Q: A phenylalanine on a target loop, close to an aspartate, marks this site on the outer-membrane lipoprotein carrier protein of Pseudomonadota.

The target is: MCRLWGRLGRTVAGVALLAASAGNAMAADGIAQLRQFVAATRSAEGDFEQVVTAKSGRKPQKSGGTFAFARPGKFRWQYELPYQQLLVGDGERMWSWDKDLNQVTVKRIGDALGATPAAILFGGNDLEQNFELADGGVADGLAWVEARPRKPDSGFENLRLGLADGQLKRMEMRDSFGQATAIVFSRLVPNPALDAGRFRFTPPPGADVIGEEAGDGRSGRR

The starting minibinder is: MEVKSIEELLELIREELERRRREKSGRRRGSYFFPFLFYFLFLRPEGEDFQRLLRELFETADTPEEFREVREEFFEFLSAYRRLSSQ

Here is the predicted structure of the unmutated complex.
Amino acid sequence: MCRLWGRLGRTVAGVALLAASAGNAMAADGIAQLRQFVAATRSAEGDFEQVVTAKSGRKPQKSGGTFAFARPGKFRWQYELPYQQLLVGDGERMWSWDKDLNQVTVKRIGDALGATPAAILFGGNDLEQNFELADGGVADGLAWVEARPRKPDSGFENLRLGLADGQLKRMEMRDSFGQATAIVFSRLVPNPALDAGRFRFTPPPGADVIGEEAGDGRSGRR
Amino acid sequence: MEVKSIEELLELIREELERRRREKSGRRRGSYFFPFLFYFLFLRPEGEDFQRLLRELFETADTPEEFREVREEFFEFLSAYRRLSSQ
């Protein structure tokens, strides 16, 4: 009645891991550069360009603007095209302002950064608790790292980070709906002197506010 | 305020998406997308169906004016979603 006669099983032990000398140097170079960037770059400012593509047959959307950040959780990210949108993290809350509509969205920052692509830039120093890192090879003059979110419902499949000279140059990601985004840091100045007020935001007069501000429903009804 | 449940809201969004797609029949669709960073920072706690429908809604915009109209609807839907989720 029992059918226990499958004899399987050999573990293929061993393996040569070793080829390793050159491959290890390249993997460590990209991953080592990423670790150095995160550890050494407590703040930054610069310019970015962004291209988003979704599906075959659609024109890519180009956008861009300026940014600044100070770890952890402080950032100012200004999109200039195709419309002006401002994203600000003040260390406690994140704010989004659509200038055309005068529409503000607010959220507590602890709920948002987690294992998102934003954690690479604006998060704390604990990158590898949220991401599994792997060698991504060398291409286009960059040492690449693949970062896979450890949590399964993170909203994206993987993130590729391109580094040179210890600096992050490019981020590429695909969300769980098939949308691909590439961000190029056309200028990145590490650890600049930044105004304390750079990361504060106050909703403008007349703004419509959607958010988690202490559960106050009045904000959304003005 | 019009809708009383998330299921009703999702159906409303589906109907709007179908309407916009019918108006686009035979036309090449443009490529307007909400800024990627906003999506991950502000939309992630919302349900997957809500997020997917909103992304599809943006994909119907071919002109700057249509993109503005979709952004207006998006904020109305987001406001309703959060109200209904908080009960």

How do they meet?

A: The binder's second helix lies against a largely hydrophobic target surface, its third passes that phenylalanine, Phe177, and its fourth runs by the target's Asp98, Asp100 and Ile210. All structures and outcomes here are computed, so they are plausible but experimentally unconfirmed.

Q: What does the first trial, Arg55→Asp in the binder's third helix, do?

A: Predicted binding is unchanged. Arginine pairs with the target's Asp175 and rests on Phe177, while aspartate pairs with the target's Arg58. One salt bridge may compensate for the other. The starting design stays.

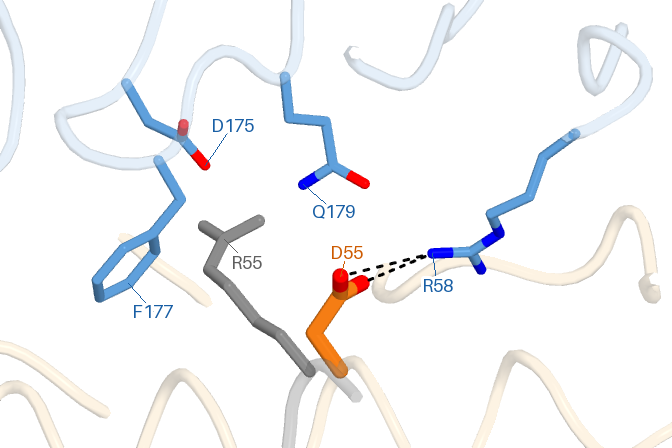
Arg55→Asp near the target's Arg58, Asp175 and Phe177, with the old side chain gray, the new one orange and target residues blue. These views use one predicted model apiece and draw its polar contacts as dashes; the discussion ignores those that don't recur across predictions.

Q: And Phe33→Met, in the loop before the second helix?

A: It is predicted to be tolerated, but is not kept. Methionine loses a backbone hydrogen bond to the target's Gln61, yet still touches Val52, Ala54 and Gln61 and adds Thr53 and Pro60. A ring seems unnecessary here.

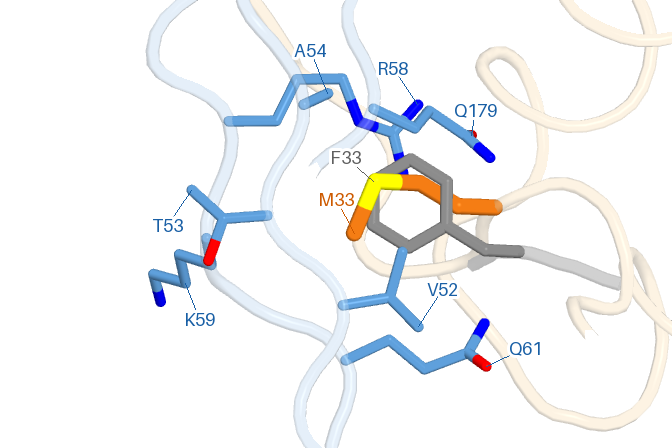
Phe33→Met beside the target's Val52, Ala54 and Gln61.

Q: What about Glu48→Asn in the third helix?

A: Computed binding drops sharply. Glutamate lies against the target's Phe177, whereas asparagine finds no lasting partner. Shorter reach may contribute, as may asparagine's poorer fit to helices.

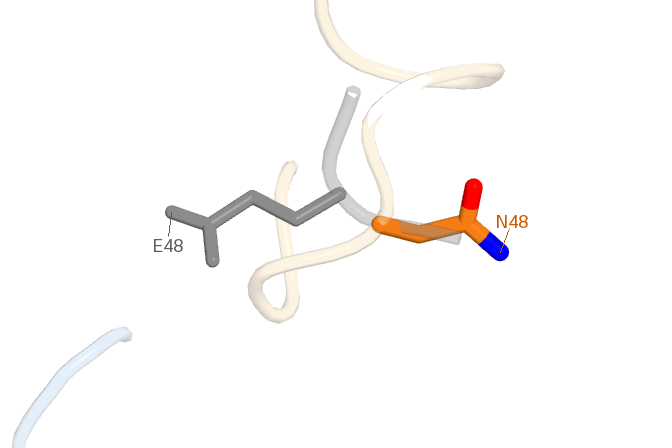
Glu48→Asn, with the old binder overlaid on the new pose and no target residue near enough to draw.

Q: How does Phe42→Met fare together with Arg71→Gln?

A: The pair is predicted to be severely damaging. Phe42, in the second helix, covers target strands at Met94 to Ser96 and Thr105 to Lys107. Arg71, in the fourth, forms salt bridges with the target's Asp98 and Asp100. The variant cannot be placed reliably, and either the lost ring or the lost charge could be responsible.

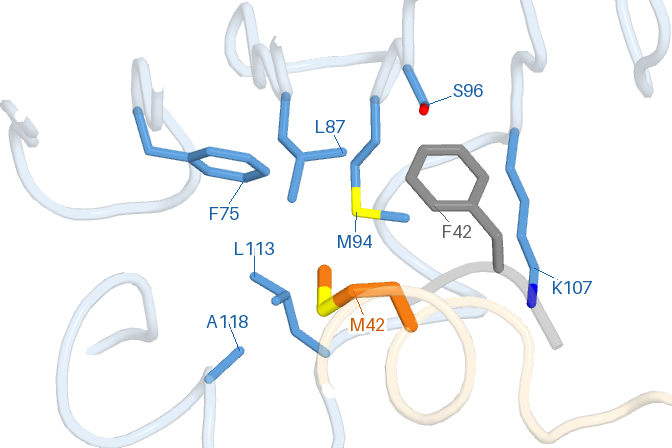
Phe42→Met, overlaid on the earlier pose, near the target's Met94, Ser96 and Lys107.

Q: What follows from Arg52→Glu in the third helix?

A: This is expected to be a weaker binder. Both side chains touch the target's Phe177, so the contacts offer little explanation. An aromatic ring may simply favor a positive neighbor over a negative one at this spot.

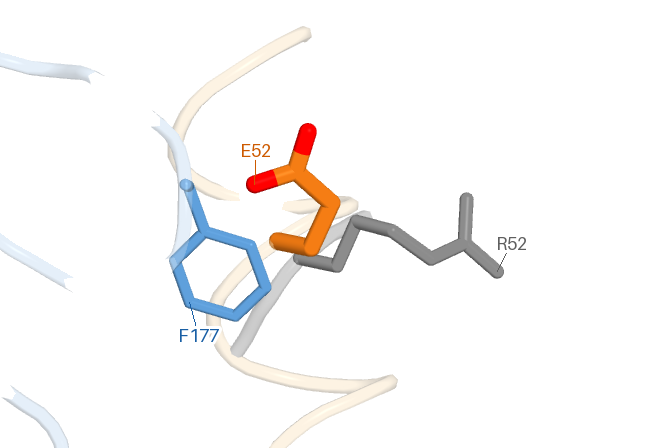
Arg52→Glu beside the target's Phe177.

Q: And Leu41→Phe with Arg71→Asp?

A: Predicted binding is greatly reduced, and the variant's placement is uncertain. Leu41, in the second helix, nestles against the target's Phe75 and Met94, where a ring might be crowded. Aspartate at 71 would bring negative charge toward the target's Asp98 and Asp100. The two effects cannot be separated.

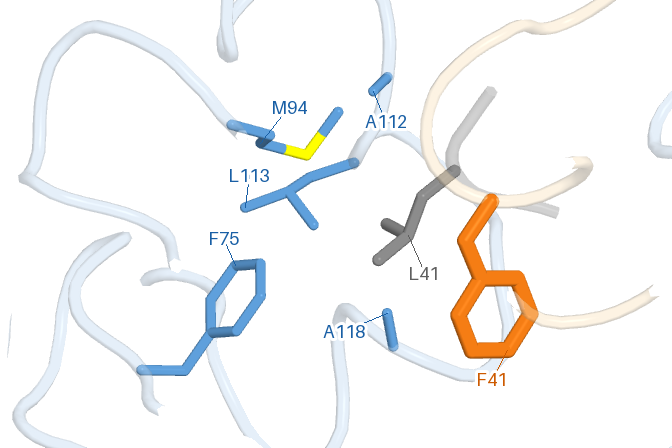
Leu41→Phe, overlaid on the earlier pose, near the target's Phe75, Met94 and Leu113.

Q: What does Ser79→Arg do in the fourth helix?

A: It is predicted to strengthen binding. Serine only touches the target's Ile210. Arginine keeps that contact and reaches Asp208 to form a salt bridge, the likely source of the gain. The backbone of the binder's Leu41 also gains a hydrogen bond to the target's Lys107. This becomes the best design so far.

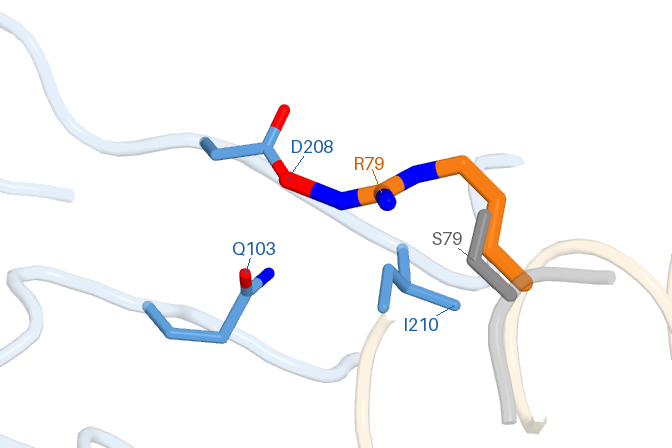
Ser79→Arg near the target's Asp208 and Ile210.

Q: On that design, what about Pro35→Asn, just before the second helix?

A: Computed binding holds level, so proline stays. It only grazes the target's Tyr83 and Gln85, while asparagine touches Tyr79 and hydrogen-bonds to Gln85. The bond from the binder's Leu41 to the target's Lys107 disappears, perhaps offsetting this.

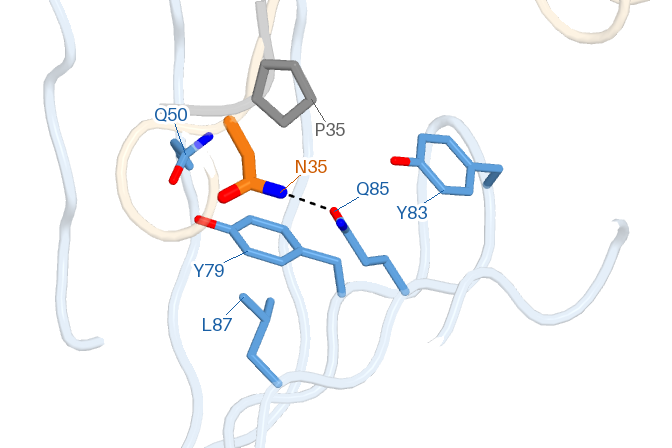
Pro35→Asn near the target's Tyr79, Tyr83 and Gln85.

Q: And the binder's Phe33→Tyr with Phe75→Tyr?

A: Together they are predicted to be tolerated, and neither is kept. Tyr33 retains the target's Gln61 but leaves Val52 and Ala54. Tyr75, in the fourth helix, preserves contacts with the target's Asp98, Leu101, Gln103 and Ile210 and adds a hydrogen bond to Asp98. Gains and losses may cancel.

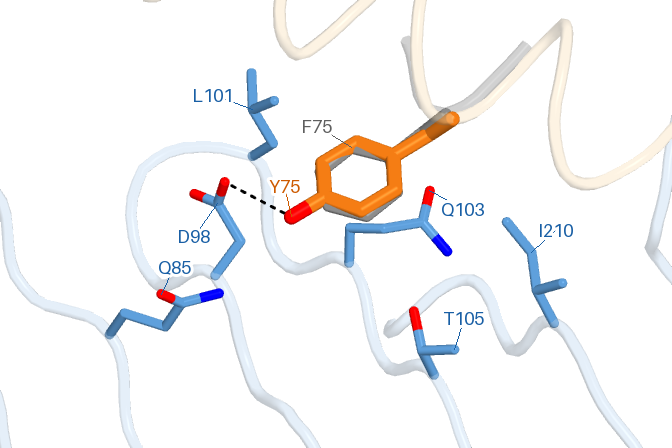
Phe75→Tyr among the target's Asp98, Leu101, Gln103 and Ile210.

Q: What happens with Phe38→Val in the second helix?

A: Predicted binding is about the same, and the mutation is set aside. The ring touches the target's Ser96 and Thr105, while valine touches Leu87. A smaller hydrophobic contact apparently serves as well.

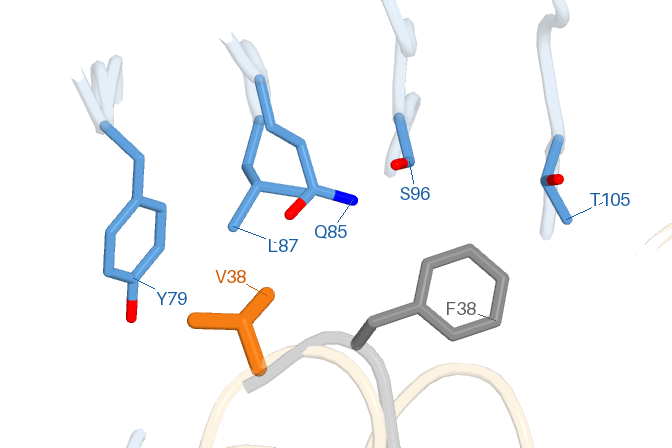
Phe38→Val near the target's Leu87, Ser96 and Thr105.

Q: How about Leu41→Ile with Arg79→Ala?

A: This is expected to be a much weaker binder. Isoleucine keeps the target's Met94 but loses Phe75, alanine gives up Asp208 and Ile210, and the binder shifts. Losing the salt bridge probably hurts, and isoleucine's branching near the backbone may fit poorly, but their shares are unknown.

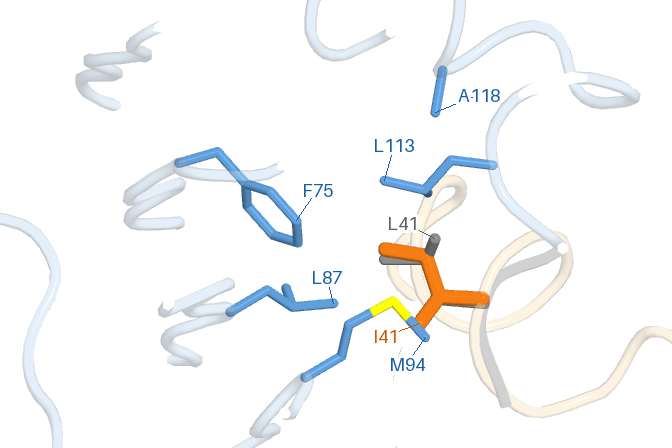
Leu41→Ile near the target's Phe75, Leu87 and Met94.

Q: And Phe34→Arg, in the loop before the second helix?

A: It is predicted to weaken binding. Phenylalanine just brushes the target's Gln179, and arginine has no stable partner. The binder's Leu41 and Arg68 lose hydrogen bonds to the target, so the effect may be indirect, through the loop's shape.

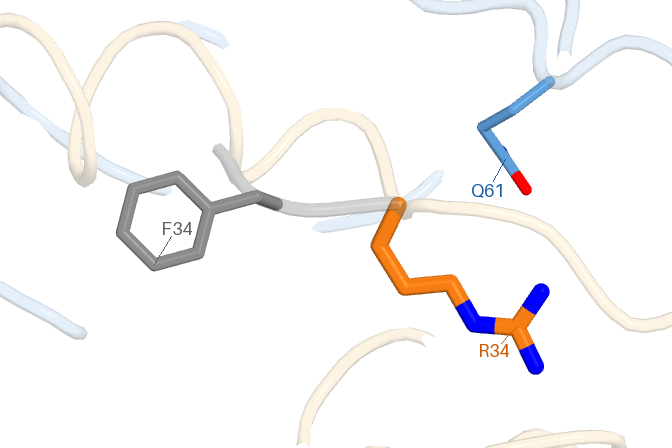
Phe34→Arg near the target's Gln61, with the old binder overlaid on the new pose.

Q: What does Phe38→Tyr do?

A: Predicted binding is unchanged, so phenylalanine remains. Tyrosine keeps the target's Ser96 and Thr105 and hydrogen-bonds to the latter, while the binder's Leu41 loses its bond to Lys107. As with valine, this position seems accommodating.

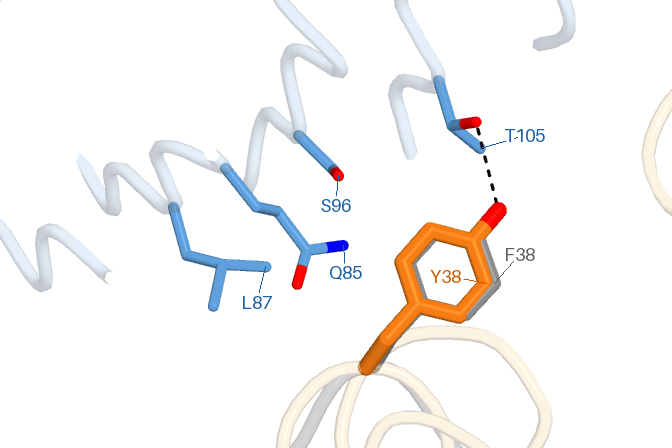
Phe38→Tyr beside the target's Ser96 and Thr105.

Q: And Phe36→Pro with Arg82→Phe?

A: The pair is predicted to be advantageous. Proline keeps the target's Gln50 and Thr181, trades Met173 and Ile183 for Val52, and may suit the start of the second helix. In the fourth helix, Arg82 only skims the target, whereas phenylalanine settles against its Thr105 and Ile210 to Glu212. Either mutation could supply the gain, and both join Arg79 in the best design so far.

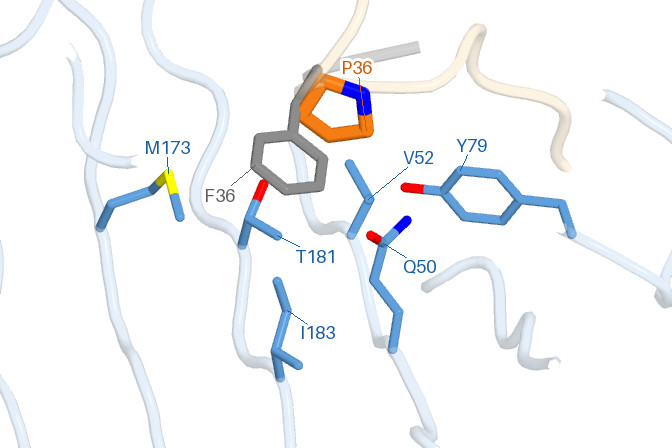
Phe36→Pro near the target's Gln50, Val52 and Thr181.

Q: From there, what about Pro35→Phe with Phe42→Leu?

A: Computed binding goes down. Position 35 loses the target's Tyr79 and Gln85. Leucine at 42 keeps Met94 but leaves the other strand contacts of the ring for the target's Phe75 and Leu113, and the binder moves. Lost strand coverage is a plausible cause, though neither mutation is isolated.

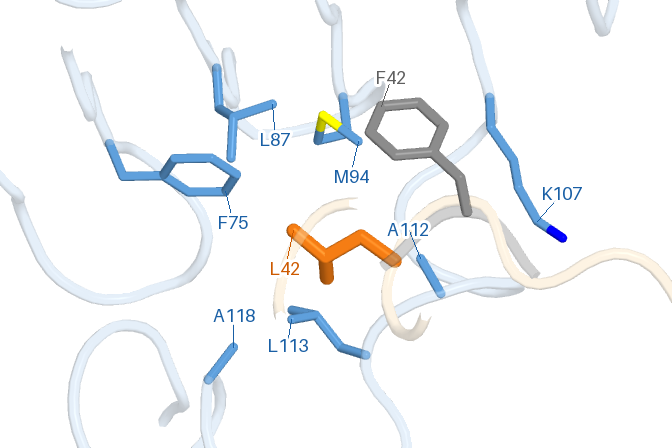
Phe42→Leu near the target's Phe75, Met94 and Leu113.

Q: And Glu72→Lys in the fourth helix?

A: The charge reversal is predicted to be tolerated, but is not adopted. Both residues touch the target's Leu101, presumably through their carbon chains, so charge seems to matter little.

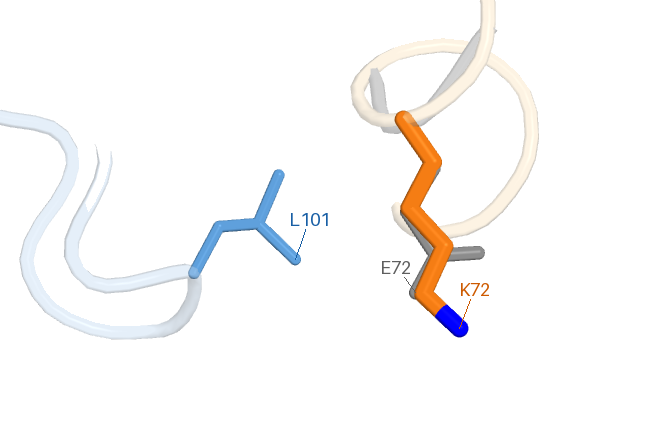
Glu72→Lys beside the target's Leu101.

Q: What does Phe33→Tyr do alone?

A: Predicted binding is essentially unchanged, and phenylalanine stays. Tyrosine retains the target's Val52, Ala54 and Gln61, loses Gln179 and adds a backbone hydrogen bond to Gln61, apparently an even exchange.

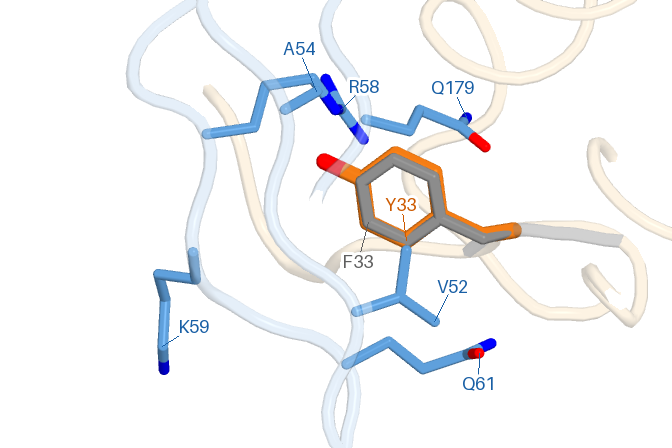
Phe33→Tyr near the target's Val52, Ala54 and Gln61.

Q: Which design is best overall?

A: The one carrying Phe36→Pro, Ser79→Arg and Arg82→Phe. It is expected to be a stronger binder than the start, and its interface is modelled with confidence.

Its sequence is: MEVKSIEELLELIREELERRRREKSGRRRGSYFFPPLFYFLFLRPEGEDFQRLLRELFETADTPEEFREVREEFFEFLRAYFRLSSQ

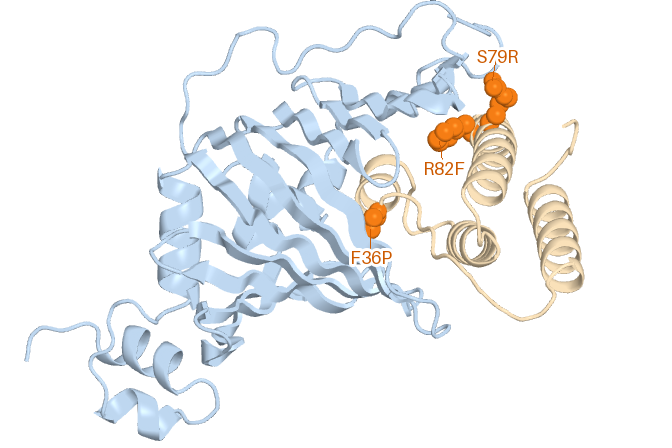
The final complex, with the target pale blue, the binder pale orange and side chains that differ from the start as orange spheres.

Q: What does this target want from a binder?

A: The predictions favor a hydrophobic second helix, with Leu41 against the target's Phe75 and Met94 and Phe42 across its strands. They also favor arginines facing target aspartates, at 79 for Asp208 and probably at 71 for Asp98 and Asp100. Pro36 and Phe82 are favored as a pair. The evidence for 41, 42 and 71 likewise comes only from paired mutations.

Binder positions 33, 38, 55 and 72 accept the substitutions tried, and extra hydrogen bonds at 35, 38 or 75 bring no predicted gain. The predictions argue against arginine at 34, and against asparagine at 48 or glutamate at 52, where the binder's Glu48 and Arg52 lie against the target's Phe177.